# Editing an antibody against a bacterial response regulator

A tryptophan in a surface loop, with a histidine beside it, was the landmark of this site. The target was a response regulator from a bacterial two-component system, possibly just one domain of it, and the binder was an antibody Fv. Every structure and binding effect described here was computed, and none was measured.

Target sequence: MSSRVVLLVEDNERNLKLARDVLEYAGFTVLVATTGEEAVATAQSSAPDVILMDLQLPGIDGHAALSLLRADSSTWHIPVVALTAFAMAQDRDRALAAGFDGYLEKPISVRSFPDQVRAHLRTEDPR

Starting binder: VH: QVQLQESGGGLVNLGGSMTLSCVASGFTFDDYSFSWVRQTPEKTLELVAAITPGNARTYYPDTLKGRVTISRDNAKKTLYLQMSSLNFEDTALYYCARLNHRSSYYDYWGQGTTVTVSS VL: DIELTQSPPSLPVSLGDQVSISCRSSQSLVRSNGNNVLHWYLQKPGQSPKLVIYKVSDRFSGVPDRFSGSGSGTDFTLKISRVAAEDLGLYFCSQGLVVSITFGSGTKLEIK

Co-folded model of the target and the binder:
């Protein structure tokens, strides 16, 4: 039974360390990218089960990275969850309308974050 | 053993509508992308529609957009293709096919179901 | 859409012959990871298509080593070194680079 792979896209060192540590403790394998370009390349090479994408990234932003992932036949199926400090309902609606599969506010909740991520994963054992 | 089985084809009048089904077994249906691919009488293969798992993102070629709809029912392990405003160019053998995500090829195909559009 | 042009459209052979089928793409099939996303399928009479070669040169499970693939960018070739009766049928190249997957026009491998 292999662990589920999360691609965490975050350029802030503290946010990255916190999110990575919480997910690794919960049993996930975590891949890291710190730019939008790196996120796209890593998704293409490593085929993660879910991508957590900070909307504000150096280089191409999270929306541009999403567009590239959706055009590629190897990545267009991967769930992409937006991460952002912007908590307005309008920000959530814009992210979902742009094609993000979900929306999570920063800072993450240590207690709930692993389950929030699991909610976007495919079934491990079909019954 | 991976299986895909199409059904719902047959004779349909010009301008008519129909729905094709593809029942899957032997694998975790919920985790895969699928396509409907048709083979014309000239033996040309054409993508008709594609759908991802999860939120079920869809793709349609521009020439078919607006008159075809792909959908999936994960509980029934069944893929659907709804077609409307059928014309003679839609006469074909319709396959459902499973996509290998990593390498982007179709690793399993059903036997196909024939749609014949008549006047 | 990415167009794939196959040649020849028909290829009459004797058993034991070596043959080549060409596929040319209207644009490069190289993904950013360096892989060329070009595949070959065989459709035997009365059957659905089955994968033979993927990513240009990788043989699919159960495919004998008389099948080989080569090429890069826009030009690709499938070679069969000693054609057997079970190799006869309709061959398609296909690109999987983008969501709008397309197929070549087909090459019919048949007995003279």
């Amino acid at each position: 039974m292999s662990s589920r792979v999360v691609l965490l896209v975050e350029d802030n060192e503290r946010n990255l360390k916190l999110a990575r540590d919480v997910l690794e403790y919960a049993g996930f394998t975590v891949l890291v990218a710190t730019t939008g370009e790196e996120a796209v390349a890593t998704a293409q090479s490593s085929a993660p089960d879910v991508i957590l994408m900070d909307l504000q990234l150096p280089g191409i932003d999270g929306h541009a990275a999403l567009s590239l992932l959706r055009a590629d036949s190897s990545t267009w199926h991967i769930p992409v969850v937006a991460l952002t400090a912007f908590a307005m309902a309008q920000d959530r609606d814009r992210a979902l309308a742009a094609g993000f599969d979900g929306y999570l506010e920063k800072p993450i909740s240590v207690r709930s974050f692993p389950d929030q991520v699991r909610a976007h994963l495919r079934t491990e054992d079909p019954r | 053993q991976v299986q895909l089985q199409e059904s719902g084809g047959g004779l349909v009048n010009l301008g008519g509508s129909m729905t094709l089904s593809c029942v899957a077994s032997g694998f975790t249906f919920d985790d895969y992308s699928f396509s409907w691919v048709r083979q014309t009488p000239e033996k040309t293969l054409e993508l008709v529609a594609a759908i991802t798992p999860g939120n079920a993102r869809t793709y349609y070629p521009d020439t078919l957009k607006g008159r075809v709809t792909i959908s999936r029912d994960n509980a029934k392990k069944t893929l659907y293709l709804q077609m409307s405003s059928l014309n003679f160019e839609d006469t074909a053998l319709y396959y459902c096919a499973r996509l290998n995500h990593r390498s982007s090829y179709y690793d399993y195909w059903g036997q196909g179901t024939t749609v014949t559009v008549s006047s | 859409d990415i167009e794939l042009t196959q040649s020849p459209p028909s290829l009459p052979v004797s058993l034991g012959d070596q043959v080549s089928i060409s596929c040319r793409s209207s644009q490069s099939l190289v993904r950013s990871n360096g892989n060329n996303v070009l595949h070959w399928y065989l459709q035997k009479p009365g059957q659905s298509p089955k994968l033979v070669i993927y990513k240009v040169s990788d043989r699919f499970s159960g495919v004998p080593d008389r099948f080989s693939g080569s090429g890069s960018g826009t030009d690709f070739t499938l070679k069969i070194s000693r054609v057997a009766a079970e190799d006869l049928g309709l061959y398609f190249c296909s690109q999987g680079l983008v969501v709008s997957i397309t197929f070549g026009s087909g090459t019919k491998l048949e007995i003279k």

Numbering is sequential along each chain. HC and LC mark the antibody's heavy and light chains, and residues without either label belong to the target. Each mutant was built on, and compared with, the parent sequence, meaning the best design up to that point.

At the start, HC Ala50, HC Thr52, HC Arg57, HC Tyr59 and LC Val99 surrounded Trp76. HC His101 hydrogen-bonded to His77, and HC Ser104 to Ser73.

## HC Asp30Leu and LC Val98Asn/Val99Ser

Against the parent sequence, this mutant was predicted to be far worse. It could not be placed reliably on the target. HC Asp30 and LC Val98 had only grazed the surface, whereas LC Val99 had rested against Ala71 and Trp76. Losing that nonpolar cover was a plausible cause, though the edits were not separated.

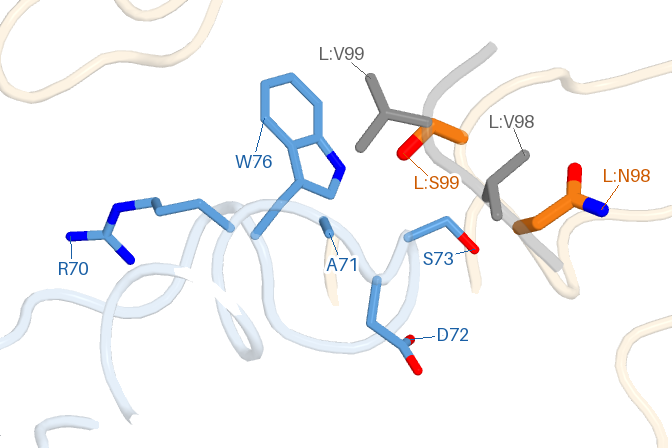
LC Val99Ser and LC Val98Asn near Ala71, Ser73 and Trp76, with old side chains gray, new ones orange and target residues blue. These views use one predicted model apiece and draw its polar contacts as dashes; the description keeps to bonds found in a majority of the models.

## HC Arg57Lys and LC Asn33Pro/Leu97Phe

The computed binding outlook was negative. HC Arg57 had formed a salt bridge with Asp101 and hydrogen bonds to the backbone of Trp76 and His77. Lysine, with fewer hydrogen-bond donors, kept only the packing against Arg70 and Trp76. LC Pro33 made no lasting contact, LC Phe97 gained a backbone hydrogen bond to Ser73, and the binder shifted. Positive charge alone apparently could not replace arginine's geometry.

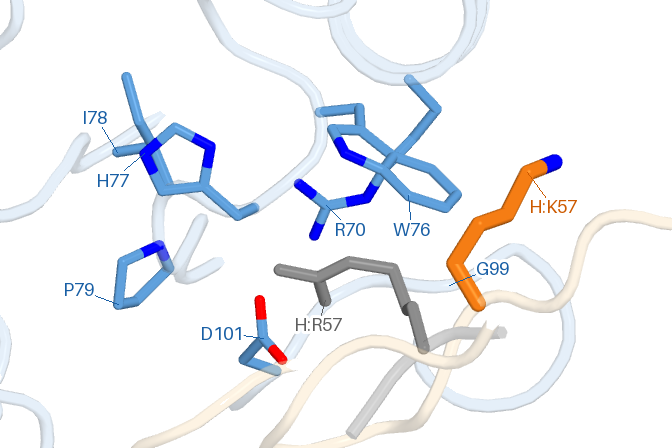
HC Arg57Lys beside Arg70, Trp76, His77 and Asp101.

## HC Arg57Gln/Ser104Pro and LC Val99Gly

These edits yielded a far looser predicted binder. No dependable complex emerged. Together they removed the charge that paired with Asp101, the hydroxyl facing Ser73 and a side chain covering Trp76, and any of these losses could have mattered.

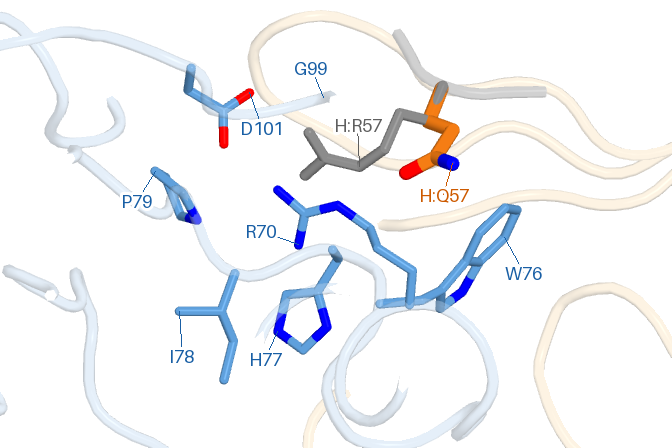
HC Arg57Gln, overlaid on the parent's pose, near Arg70, Trp76 and Asp101.

## HC His101Phe

This mutant was predicted to bind better and became the parent sequence. Phenylalanine gave up histidine's hydrogen bond to His77 but still lay against that ring. It also reached Pro126 and Arg127 in the target's tail, forming a backbone hydrogen bond with the latter. A nonpolar ring seemed to serve better here than a polar one.

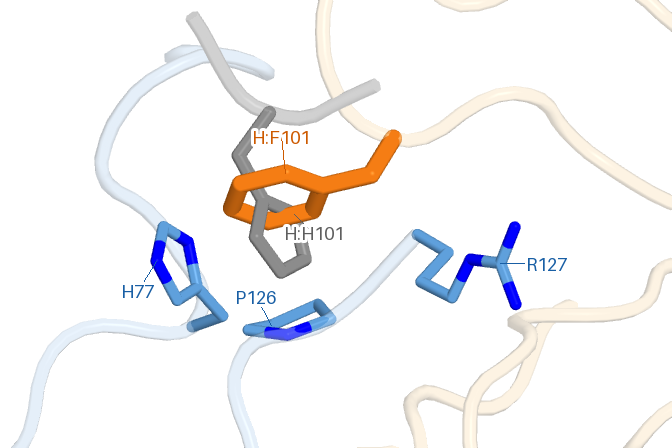
HC His101Phe with His77, Pro126 and Arg127.

## HC Ser33Asp/Thr52Ser/Pro53His

The modelled outlook was strongly negative. HC Asp33 made a new salt bridge with Arg122, and HC His53 left Pro126 for Pro79 and Arg122. However, the binder moved, HC Ser52 lost threonine's contact with His77, and several contacts with Arg127 disappeared. An attractive new ion pair did not guarantee a better interface.

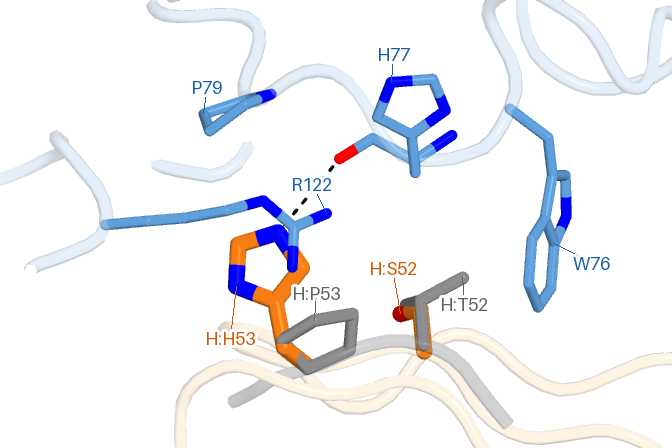
HC Pro53His and HC Thr52Ser near Trp76, His77, Pro79 and Arg122, with the old binder overlaid on the new pose.

## HC Asp31Pro/Asn100Ser/Phe101Leu

These changes gave a weaker predicted binder. HC Pro31 removed a like-charge pairing with Glu124 but lost aspartate's contacts with Arg127, and HC Ser100 stayed clear of the target. HC Leu101 touched Asp125 and Pro126 but no longer His77, suggesting that a flat ring suited that histidine better than a branched chain.

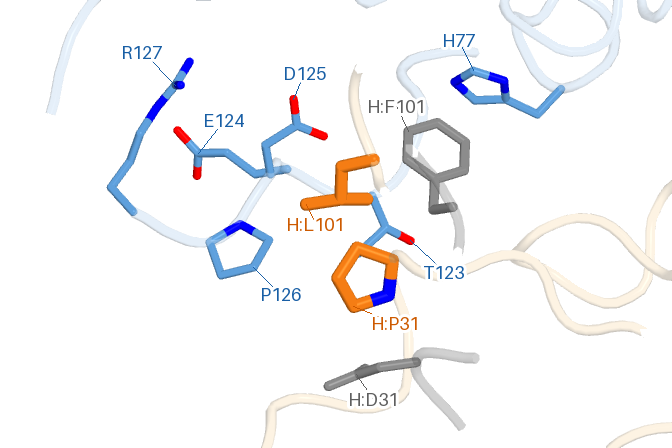
HC Phe101Leu and HC Asp31Pro near His77 and the tail from Thr123 to Arg127.

## HC Thr52Ser

On its own, this edit was computed to be worse than the parent sequence. Serine still touched Trp76 and His77, while contacts elsewhere with Arg127 were lost. Threonine's methyl group may have improved the fit, but the local contacts did not explain the drop.

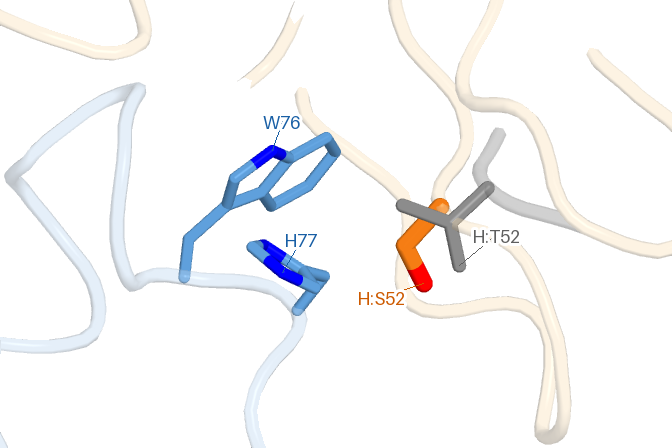
HC Thr52Ser against Trp76 and His77.

## HC Leu99Phe and LC Val98Ser/Ser100Ala

The predicted outlook was positive, and all three edits were carried forward. HC Leu99 had merely brushed Arg127, whereas phenylalanine settled against Ser73. LC Ser98 remained marginal and LC Ala100 made no lasting contact. Elsewhere, LC Arg31 and LC Ser32 gained packing with Gln44 and Ala41, while contacts with Arg127 were lost, so these were apparently dispensable. The new ring was a plausible contributor, but was not tested alone.

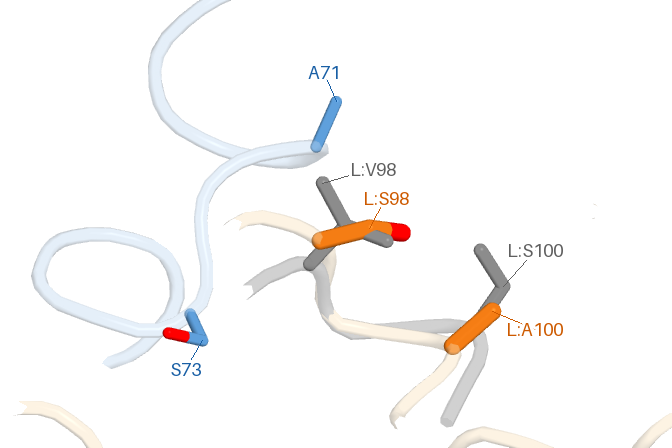
LC Val98Ser and LC Ser100Ala with Ala71 and Ser73.

## HC Asp30Ser/Pro53His and LC Ser32Leu

This combination yielded a tighter predicted binder and became the parent sequence. HC Ser30 removed a negative charge near Asp125, and HC His53 leaned on His77 where proline had touched Arg122. LC Leu32 kept serine's backbone hydrogen bond to Gln44 and extended its packing from Ala41 to Val40, a natural match for a hydrophobic side chain. HC Pro53His had also appeared in a much poorer mutant, a reminder that a group's outcome cannot be assigned to each member.

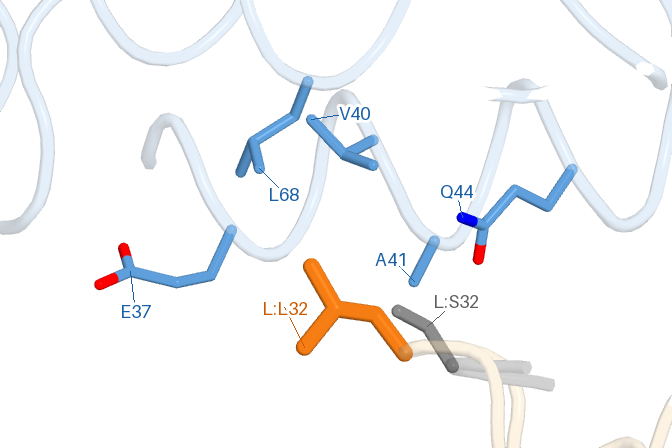
LC Ser32Leu beside Val40, Ala41 and Gln44.

## HC Ala50Ser

Relative to the parent sequence, predicted binding was about equivalent, and the edit was not kept. Serine lay against Trp76 as alanine had, suggesting room for either small side chain.

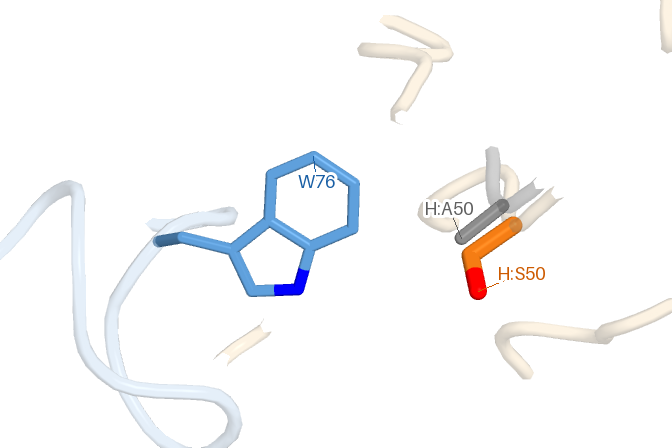
HC Ala50Ser next to Trp76.

## HC Ser104Ile

The computed outlook was strongly negative. The mutant had no reliable placement on the target. Isoleucine could not reproduce serine's side-chain hydrogen bond to Ser73, and its branched bulk may have crowded the loop.

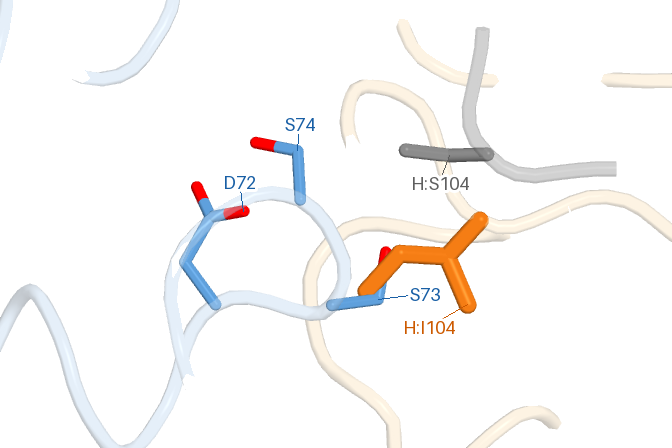
HC Ser104Ile, overlaid on the parent's pose, near Asp72, Ser73 and Ser74.

## HC Ser104Gln

This edit produced a far looser binder in the prediction. Glutamine touched Ser74 but made no hydrogen bond to Ser73, and LC Arg31 lost its own bond to that residue. Since polar and nonpolar replacements both fared badly, the position probably needed serine's short reach as well as its hydroxyl.

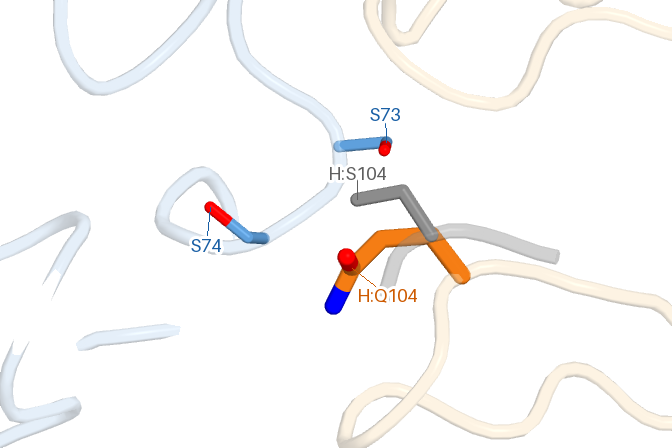
HC Ser104Gln with Ser73 and Ser74.

## HC Thr52Tyr/Phe101Tyr and LC Val99Lys

This mutant was predicted to be worse than the parent sequence. HC Tyr52 added hydrogen bonds to Trp76 and the Ser73 backbone, and HC Tyr101 kept phenylalanine's packing with Ala47 and His77. LC Lys99 reached Arg70 but gave up valine's packing with Ala71 and Asp72, while HC Ala50 lost touch with Trp76. Larger side chains may have disturbed the fit around the tryptophan.

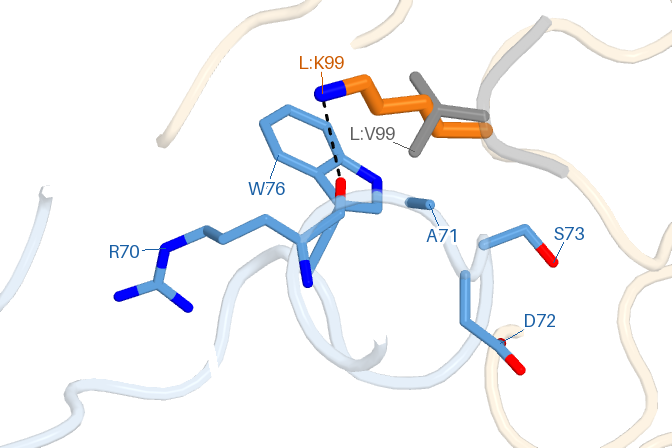
LC Val99Lys among Arg70, Ala71, Asp72 and Trp76.

## HC Ala50Pro/Asn55Arg/Arg57Phe

The modelled outlook was very poor. No trustworthy binding arrangement was found. The edits replaced both partners of Asp101, HC Asn55 and HC Arg57, and put a backbone-constraining proline beside Trp76. Their separate costs remained unknown.

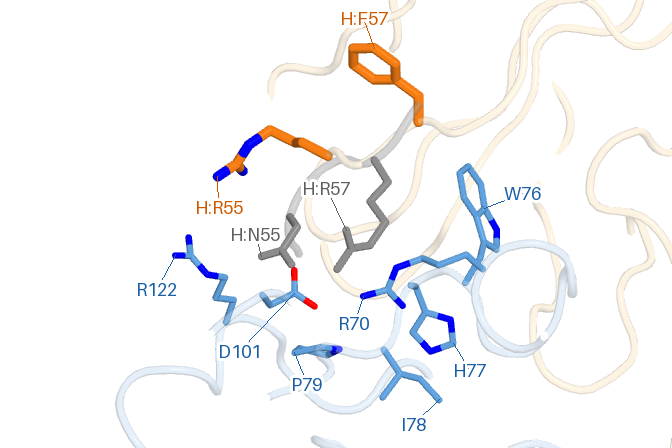
HC Arg57Phe and HC Asn55Arg, overlaid on the parent's pose, near Arg70, Trp76 and Asp101.

## HC Asn55Glu and LC Arg31Leu/Ile101Ser

These edits gave a much weaker predicted binder. HC Glu55 lost asparagine's hydrogen bond to Asp101, whose charge would tend to repel it. LC Leu31 still touched Gln44 but lacked arginine's salt bridge with Asp72 and hydrogen bonds to Ser73 and Ser74. LC Ser101 lost only a faint contact, so the broken polar interactions were the likelier cause.

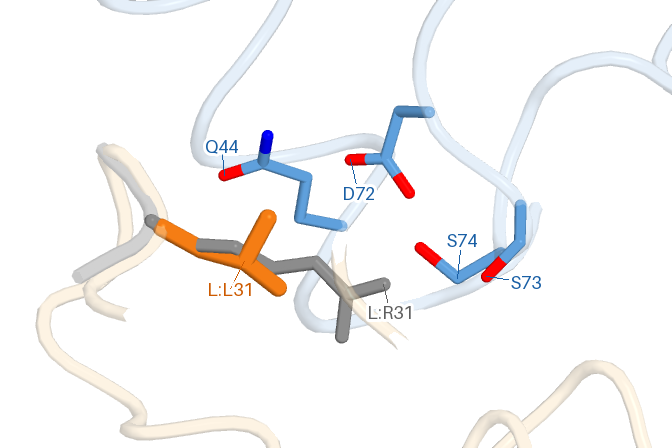
LC Arg31Leu with Gln44, Asp72, Ser73 and Ser74.

## HC Phe99Leu/Phe101His and LC Leu32Ile

Compared with the parent sequence, this mutant was computed to be far worse. LC Ile32 preserved leucine's contacts, but HC Leu99 scarcely reached Ser73. HC His101 made hydrogen bonds to His77 and the Ser73 backbone while losing Ala47. This fitted the earlier gain from phenylalanine at HC position 101, although the edits could not be disentangled.

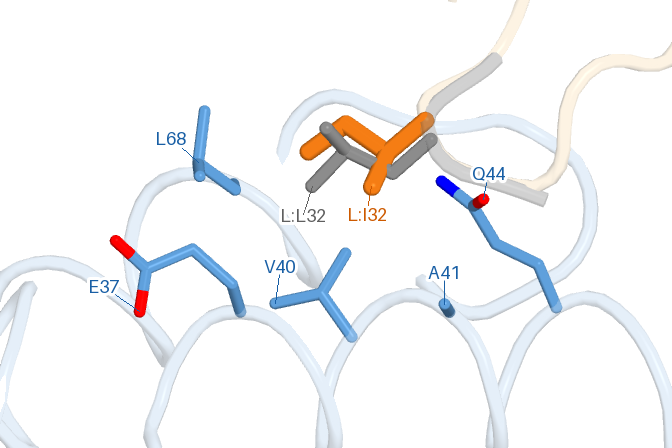
LC Leu32Ile beside Val40, Ala41 and Gln44.

## LC Asn33Ser

The predicted outlook was neutral, and the parent sequence stayed. Serine kept the contact with Ala41 and the backbone hydrogen bond to Gln44. It lost asparagine's packing with Gln44 and hydrogen bond to Ser45, which apparently contributed little.

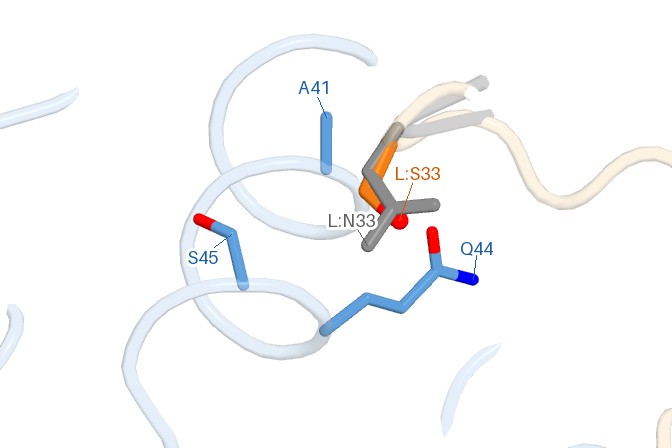
LC Asn33Ser with Ala41, Gln44 and Ser45.

## The best design

The best design carried HC Asp30Ser/Pro53His/Leu99Phe/His101Phe and LC Ser32Leu/Val98Ser/Ser100Ala. It was predicted to bind far better than the starting antibody, with a confidently modelled interface.

Final sequence: VH: QVQLQESGGGLVNLGGSMTLSCVASGFTFSDYSFSWVRQTPEKTLELVAAITHGNARTYYPDTLKGRVTISRDNAKKTLYLQMSSLNFEDTALYYCARFNFRSSYYDYWGQGTTVTVSS VL: DIELTQSPPSLPVSLGDQVSISCRSSQSLVRLNGNNVLHWYLQKPGQSPKLVIYKVSDRFSGVPDRFSGSGSGTDFTLKISRVAAEDLGLYFCSQGLSVAITFGSGTKLEIK

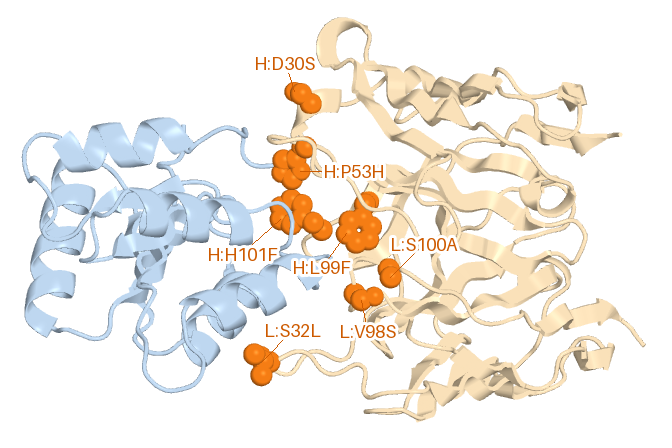
The final complex, with the target pale blue, the binder pale orange and side chains that differ from the start as orange spheres.

## What this target wants from a binder

The predictions favored a close fit around Trp76 and His77: a small residue at HC 50, threonine at HC 52, tyrosine at HC 59, valine at LC 99 and phenylalanine at HC 101. Around Ser73 they favored serine at HC 104, and the best design placed phenylalanine at HC 99. Single edits supported the choices at HC 50, 52, 101 and 104, while the rest relied on grouped edits or contacts alone.

The favored designs also kept HC Arg57 and HC Asn55 on Asp101, and LC Arg31 on Asp72. Leucine at LC 32 suited Val40 and Ala41, while LC 33 accepted either asparagine or serine.

The predictions argued against enlarging HC Ser104, trimming HC Thr52 and, less directly, replacing either arginine or LC Val99. Extra hydrogen bonds or salt bridges were no assurance of better predicted binding when packing around Trp76 and His77 was lost.